Target: alpha/beta hydrolase from Lacticaseibacillus, MAQQLNLYYDDIHQLALDLYAPRGAAKAGIIMIHGGGWFRGDKRKEADWAKRLNDRDFFVIAPNYRENTAGHWPAPLVDMDRLWTWIQKRDLPFNKRAIAAVGGSAGGNMAVEMAIKYGIPAVSSVAF

Starting design, a nanobody numbered sequentially along its chain: EVQLVESGGGLVQAGGSLRLSCVASGIIDELLFMAWYRQPPGNERDWVATIFLEMTDYADSVKGRFTVSRDNAKNTLYLQMNSLEPEDTATYYCWDLVNVIWGQGTLVTVSS

Computed backbone of the complex, before any changes:
């Protein structure tokens, strides 16, 4: 069980992501998209979800993206394109055909947009 | 090895309802993350609905009309489709994320 924090997928806008690997072989990858800036800072809720998903052998990718005054629509969609490209090019320890997006609030909206654009399944839920 | 078999498709008038089933068989670990997709004639496969753990979500075009559910005792995924529209005409596929496997599809035709 390992985590890698603050891997940059966009240097221009200083956008980073965190990786959370399960103990064993990963069954699939989950892009877990937060709903807002300082609400992403709820360490316990994020850690609880990452652990819950890792315990079910999911690999977790938790990105930041431009929000609020840092970027207006459609900047978050552009960030997701850069994230998607980063994921496709990087050697990650799961079958990249088995990947989905989840999130709550604005993060849930982003997850659904990724589902539409990349044909992956998504969940938008307040539980995140 | 998991296999998915969809059923319940058919011809229906606009405004009608259908319930699709997707039965999972073989060596089944857990059906943790399942989805429905559809492929309209001559078009690409589009996401429709997802069920993950206890959470569900839907594409905007089907929200309020379609409901995804799961019966773990029967290893079956369902899609209840109400208020059907001609634009819902498609082959419907279930997808199991963990096993990376599609079903064979079931055709739904919605006529005016």
């Amino acid at each position: 069980m390992a985590q890698q924090l603050n891997l940059y997928y966009d240097d221009i806008h200083q956008l980073a992501l965190d990786l959370y690997a399960p103990r064993g072989a990963a069954k699939a990858g989950i892009i877990m998209i937060h709903g807002g800036g300082w609400f992403r800072g709820d360490k316990r809720k994020e850690a609880d979800w990452a652990k819950r998903l890792n315990d079910r052998d999911f690999f977790v990718i938790a990105p930041n993206y431009r929000e609020n005054t840092a970027g207006h629509w459609p900047a978050p969609l552009v960030d997701m394109d850069r994230l998607w490209t980063w994921i496709q090019k990087r050697d990650l320890p799961f079958n990249k055909r088995a990947i989905a997006a989840v999130g709550g609030s604005a993060g849930g909206n982003m997850a659904v947009e990724m589902a539409i654009k990349y044909g992956i399944p998504a969940v938008s839920s307040v539980a995140f | 090895e998991v296999q998915l078999v969809e059923s319940g498709g058919g011809l229906v008038q606009a405004g009608g309802s259908l319930r699709l089933s997707c039965v999972a068989s073989g060596i089944i670990d857990e059906l943790l993350f399942m989805a429905w997709y559809r492929q309209p004639p001559g078009n690409e496969r589009d996401w429709v609905a997802t069920i993950f753990l206890e959470m569900t979500d839907y594409a905007d075009s089907v929200k309020g009309r379609f409901t995804v559910s799961r019966d773990n005792a029967k290893n079956t995924l369902y899609l209840q489709m109400n208020s059907l529209e001609p634009e819902d005409t498609a082959t419907y596929y279930c997808w199991d994320l963990v096993n990376v496997i599609w079903g064979q599809g079931t055709l739904v035709t919605v006529s005016s």

Both the structures and the effects on binding described here are computed estimates, and none has been tested in the laboratory.

### T56N/L97F

This mutant joined a swap in CDR2, T56N, to one in CDR3, L97F. The modelled interface deteriorated, so the starting design remained the working design. The nanobody's L97 had rested against the target's A28, A98 and I99, while T56 had no lasting contact. Neither new side chain could be placed with confidence. Phenylalanine's extra bulk may have suited this site poorly, but the pair leaves the blame unassigned.

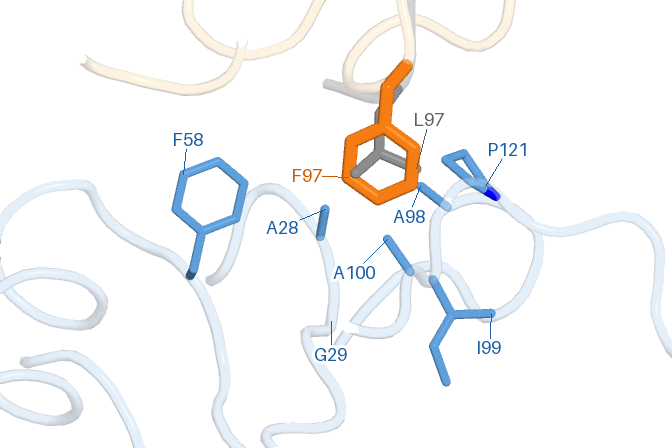
Close-up of L97F, with the old side chain in gray, the new one in orange and target residues including A28, A98 and I99 in blue. The close-ups each come from a single predicted structure, whose polar contacts are dashed; the text follows the consensus of the predictions, so the two can differ.

### L97R

Here the same CDR3 leucine became arginine, alone. Predicted affinity decreased sharply, and the swap was dropped. L97 had been a greasy side chain among the target's A28, A98 and I99, and the model gave no trustworthy position for the arginine. A likely reason is that a positive charge gains little from such nonpolar neighbors.

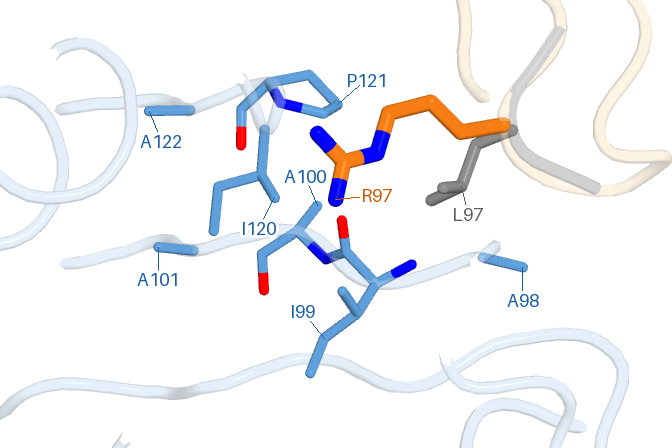
Close-up of L97R, laid onto the earlier design's pose, near target residues A98, I99 and P121.

### L97I

Isoleucine, as greasy as leucine and about the same size, came next at position 97. The mutant was less likely to bind, by the model, and the working design stayed unchanged. I97 kept the target's A98 and met P121, but lost A28 and I99. Nearby, the nanobody's L32 let go of the target's F58. Since greasiness was preserved, the different branching of the side chain may be what mattered.

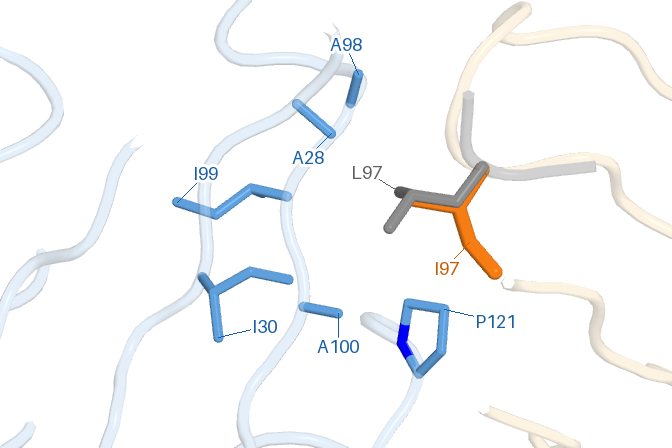
Close-up of L97I, near target residues A28, A98, I99 and P121.

### L32Q

In CDR1, L32 was replaced by glutamine. This was expected to hurt binding, and leucine was kept. L32 had lain against the target's R56 and F58; Q32 held no lasting contact with either, and the nanobody's M55 also lost the target's W49. A polar side chain is probably a weaker partner for the aromatic F58.

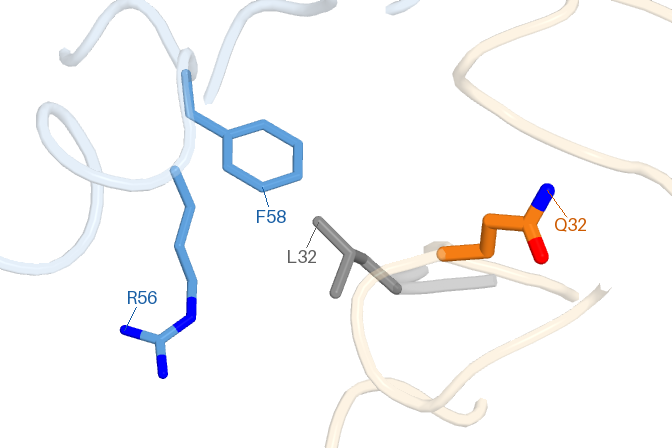
Close-up of L32Q, near target residues R56 and F58.

### V98D

This mutant put an aspartate in place of V98 in CDR3. The modelled interaction got weaker, and valine stayed. V98 had touched the target's K27 and F58. D98 formed a salt bridge with K27 but lost F58, and the nanobody's F52 lost F58 too. The new charge pairing apparently did not repay the lost nonpolar contact.

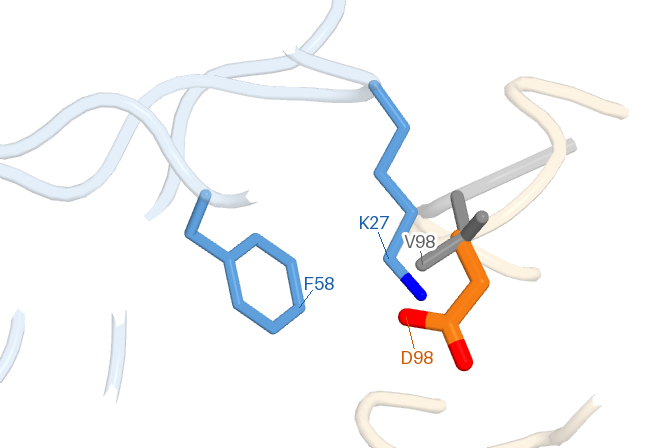
Close-up of V98D, near target residues K27 and F58.

### E54D

In CDR2, E54 was shortened to aspartate, keeping its negative charge. Predicted affinity was essentially unchanged, and the working design kept its glutamate. Neither side chain had a lasting contact with the target, which fits the flat result.

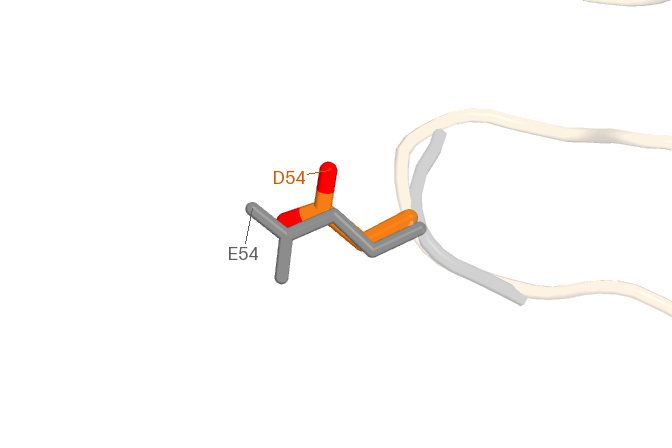
Close-up of E54D, where no target residue lies close enough to be drawn.

### V100Q

At position 100 in CDR3, valine gave way to glutamine. The modelled interface improved, and V100Q was carried forward into the working design. V100 had rested against the target's R97 and A98. Q100 kept both and added a hydrogen bond from its side chain to the backbone of the target's R97. That bond may have helped, although the nanobody's T50 lost one to the backbone of the target's A122.

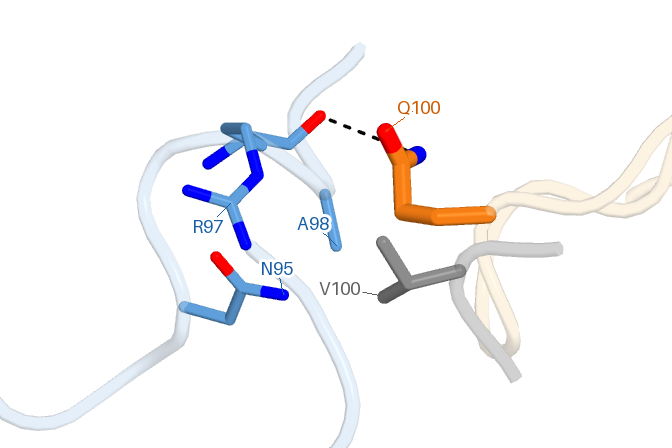
Close-up of V100Q, near target residues N95, R97 and A98.

### F33L/D57T

Two swaps arrived together, F33L in CDR1 and D57T in CDR2. The mutant was more likely to bind, by the model, and both became part of the working design. F33 had touched the target's I30, A100, P121 and V123, whereas L33 kept only P121. T57 retained D57's contacts with the target's V123 and S124, including the hydrogen bond to the backbone of S124, and added A122. An uncharged side chain may sit more easily beside A122 and V123, but the gain belongs to the pair.

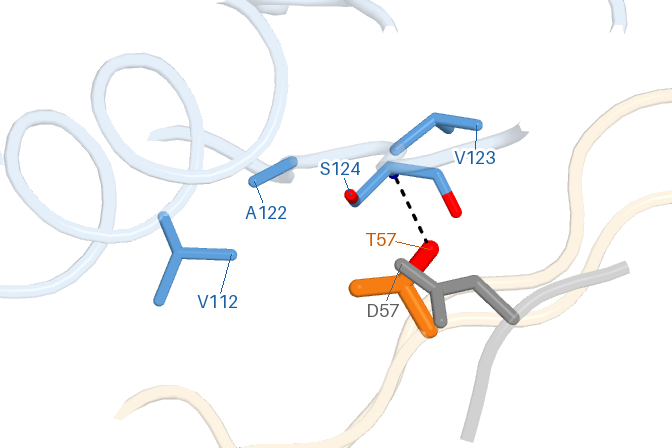
Close-up of D57T, near target residues A122, V123 and S124.

### F52L

The CDR2 phenylalanine F52 was changed to leucine. The modelled interaction weakened, so F52 stayed. F52 had reached the target's L53, F58, V102 and V123; L52 held only F58 and V123. Elsewhere, the nanobody's L97 lost the target's A28. Leucine is smaller and not aromatic, which probably left part of this greasy site unfilled.

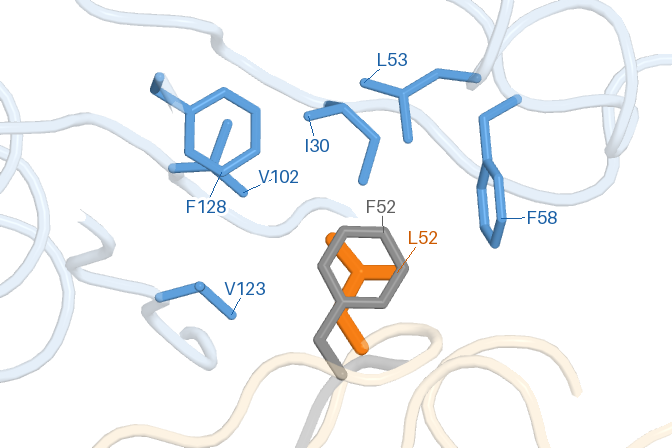
Close-up of F52L, near target residues L53, F58, V102 and V123.

### F52T

Threonine was then tried at the same position. Predicted affinity fell heavily, and the working design again kept F52. The model could not settle on a position for T52 among the target's L53, F58, V102 and V123. Threonine is both smaller and more polar than phenylalanine, so it likely offers these nonpolar residues much less.

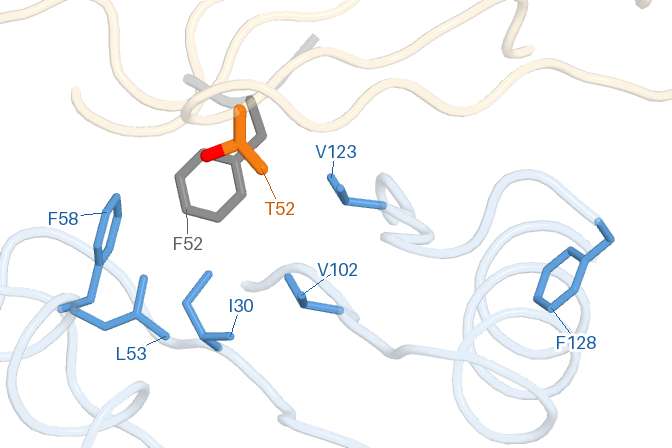
Close-up of F52T, near target residues L53, F58, V102 and V123.

### A35P/W95F

This mutant combined A35P in CDR1 with W95F in CDR3. It was expected to hurt binding, and neither swap was kept. Both original side chains had touched the target's P121. P35 still did, but F95 did not, perhaps because phenylalanine is smaller than tryptophan. The nanobody's E30 also lost its salt bridge with the target's R56. Which swap did the damage cannot be told.

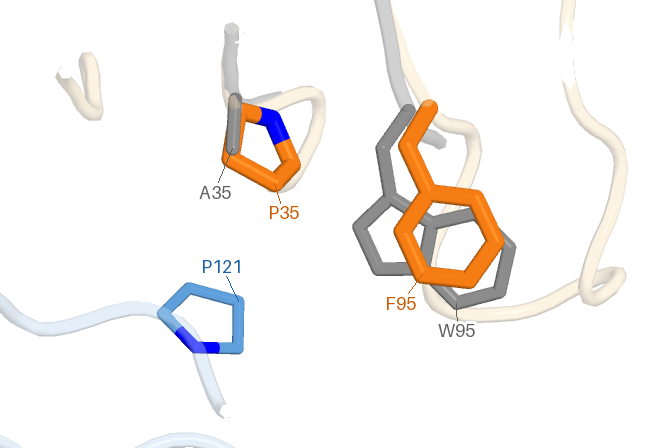
Close-up of A35P/W95F, near target residue P121.

### L33Y

L33, by now part of the working design, was replaced by tyrosine. The modelled interface deteriorated badly, and leucine remained. L33 had rested against the target's P121; Y33 held no lasting contact at all. Phenylalanine had been workable here earlier, so the polar hydroxyl, rather than the ring, is the likelier problem.

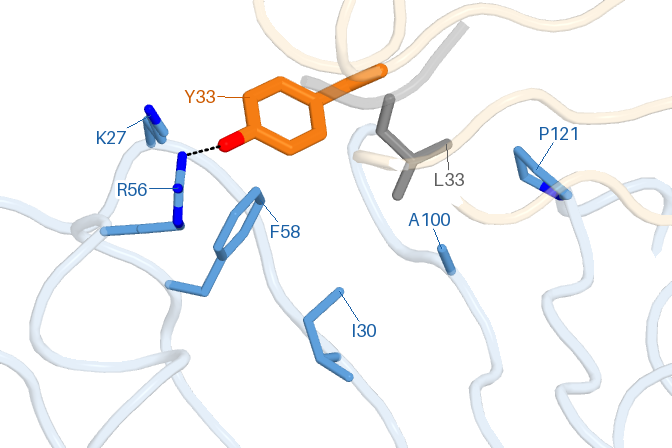
Close-up of L33Y, near target residues I30, F58, A100 and P121.

### L97F

Phenylalanine returned to position 97, this time on its own. By the model, the mutant was far less likely to bind, and L97 stayed. Oddly, F97 kept all of leucine's contacts, with the target's A28, A98, I99 and P121, and added F58 and A100. The nanobody's Q100 did lose its hydrogen bond to the backbone of the target's R97, and A35 lost P121. Extra bulk may have disturbed these neighbors, but the contacts do not fully explain so large a drop.

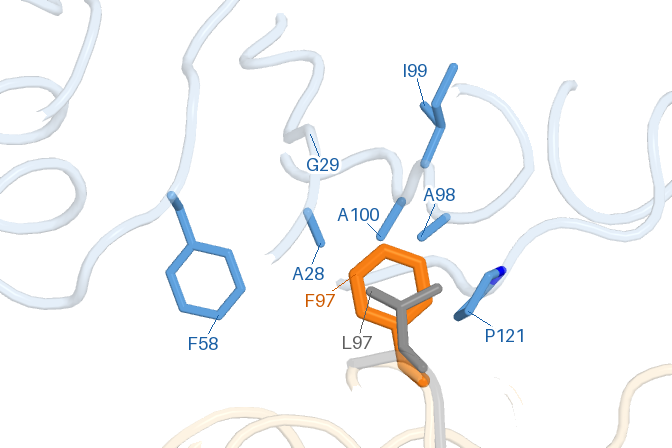
Close-up of L97F in the updated working design, near target residues A28, F58, I99 and P121.

### T57N/Q100I

T57N in CDR2 was paired with Q100I in CDR3. Predicted affinity dropped steeply, and the working design kept T57 and Q100. N57 still touched the target's V123 and S124 but lost A122 and the hydrogen bond to the backbone of S124. I100 touched the target's N95, R97 and A98, yet its nonpolar side chain could not replace glutamine's hydrogen bond. The losses at 57 may be part of the cause, though the two swaps cannot be separated.

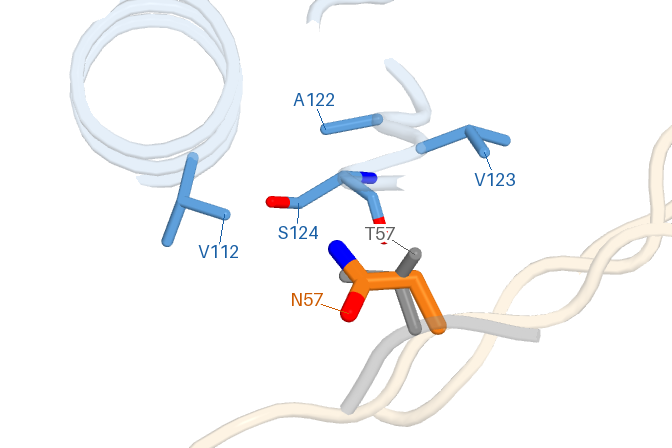
Close-up of T57N, near target residues A122, V123 and S124.

### L32M/A35V

Two CDR1 swaps, L32M and A35V, were made together. The modelled interaction got weaker, and both were left out. M32 still met the target's R56 and F58, and V35 still met P121. The losses lay in the framework, where the nanobody's Y37 gave up its hydrogen bond to the backbone of the target's G119 and W47 lost V112. Valine's added bulk might have nudged this region, but that is uncertain.

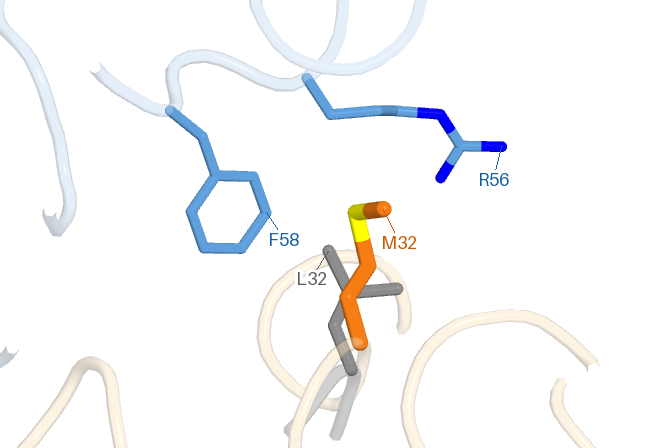
Close-up of L32M, near target residues R56 and F58.

### D29S/T56V

D29S in CDR1 came with T56V in CDR2. The mutant was expected to bind less well, so D29 and T56 stayed. D29 had formed a salt bridge with the target's K27, which the uncharged S29 could not make. T56 had only grazed the target's S124, and V56 lost even that. The missing charge pair is the more obvious loss, though the mutant does not isolate it.

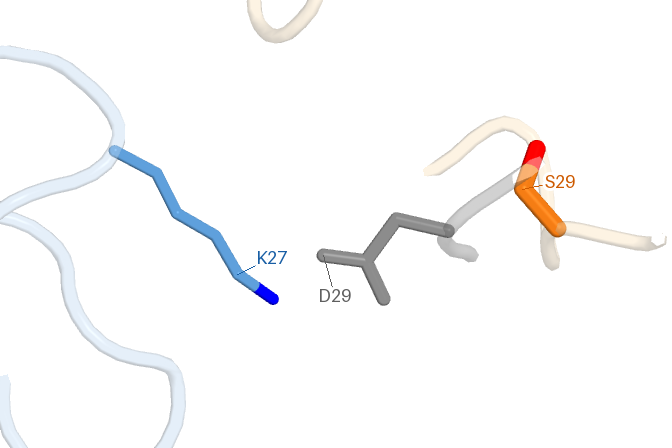
Close-up of D29S, near target residue K27.

### V98L/Q100A

Two CDR3 positions changed at once, V98L and Q100A. The modelled interface improved, and both swaps entered the working design. L98 kept the contacts with the target's K27 and F58. A100 gave up the hydrogen bond to the backbone of R97 and only brushed the target's N95 and A98. Leucine's larger nonpolar side chain may suit F58 better, but the contacts do not show why the pair gained overall.

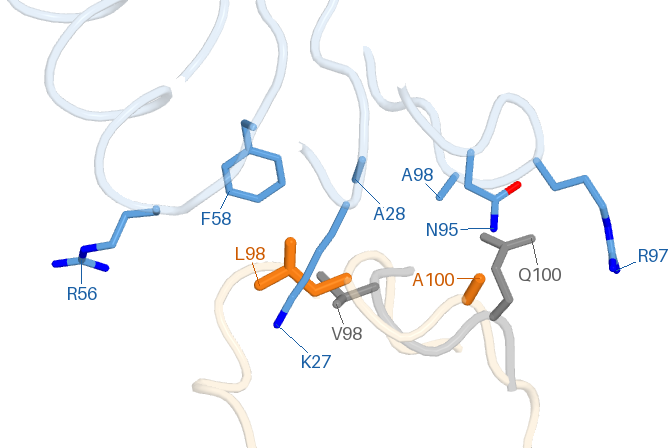
Close-up of V98L/Q100A, near target residues K27, F58, R97 and A98.

### L33R/L53I

L33R in CDR1 was joined to L53I in CDR2. The modelled interface deteriorated severely, and neither swap was kept. L33 had rested against the target's P121, and the nanobody's L53 had lightly met R56. Neither replacement could be positioned reliably. Arginine's charge is poorly matched to the nonpolar surroundings of position 33, a plausible cause that the pairing leaves unproven.

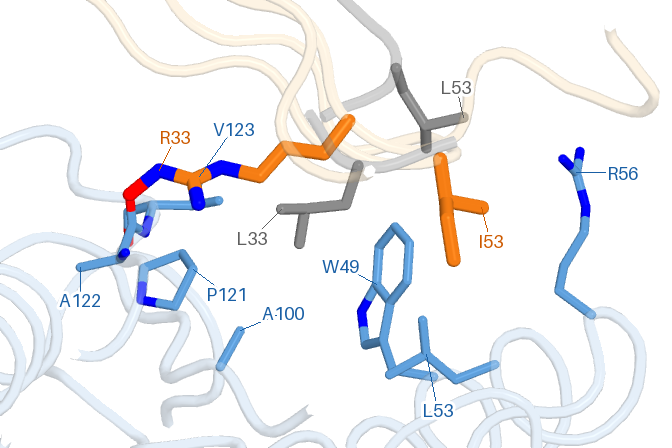
Close-up of L33R/L53I, near target residues R56, A100, P121 and V123.

### The final design

The best design overall was the one that gained V98L/Q100A. Relative to the start it carries F33L/D57T/V98L/V100A, and its predicted affinity is far higher.

Final design: EVQLVESGGGLVQAGGSLRLSCVASGIIDELLLMAWYRQPPGNERDWVATIFLEMTTYADSVKGRFTVSRDNAKNTLYLQMNSLEPEDTATYYCWDLLNAIWGQGTLVTVSS

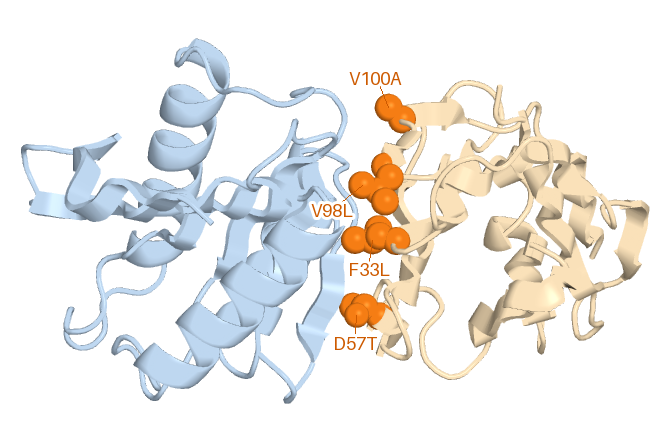
The whole final complex, with the target in pale blue, the nanobody in pale orange and the side chains that differ from the start as orange spheres.

### What this target wants from a binder

The predictions favor a nonpolar core with charges at its edge. In the nanobody, F52 should stay a large aromatic, set among the target's L53, F58 and V123: leucine was worse and threonine far worse. L97 should stay leucine beside the target's A28, A98 and I99, since phenylalanine, isoleucine and arginine all lost ground.

Position 33 favors a nonpolar side chain near the target's P121. Leucine came in with D57T, so its own share is unknown, but tyrosine was far worse, as was arginine in a pair. L32 suits the target's R56 and F58; glutamine was worse, and methionine was tested only alongside A35V. Position 98 also favors a nonpolar side chain, as aspartate lost ground despite its salt bridge.

At the edge, D29 and E30 supply negative charges to the target's K27 and R56. Losing D29 coincided with a worse prediction, though T56V came with it. T57 offers an uncharged side chain that hydrogen-bonds the backbone of the target's S124, again supported only by paired swaps. Position 100 is less clear: glutamine beat valine, and alanine then did well together with L98, so a hydrogen bond there seems dispensable. Position 54 tolerated a small change and touches nothing.

What to avoid, by these predictions, is charge or added polarity in the nonpolar core, and extra bulk at position 97. Nor should contacts simply be tallied: F97 touched more of the target than leucine did and still fared far worse.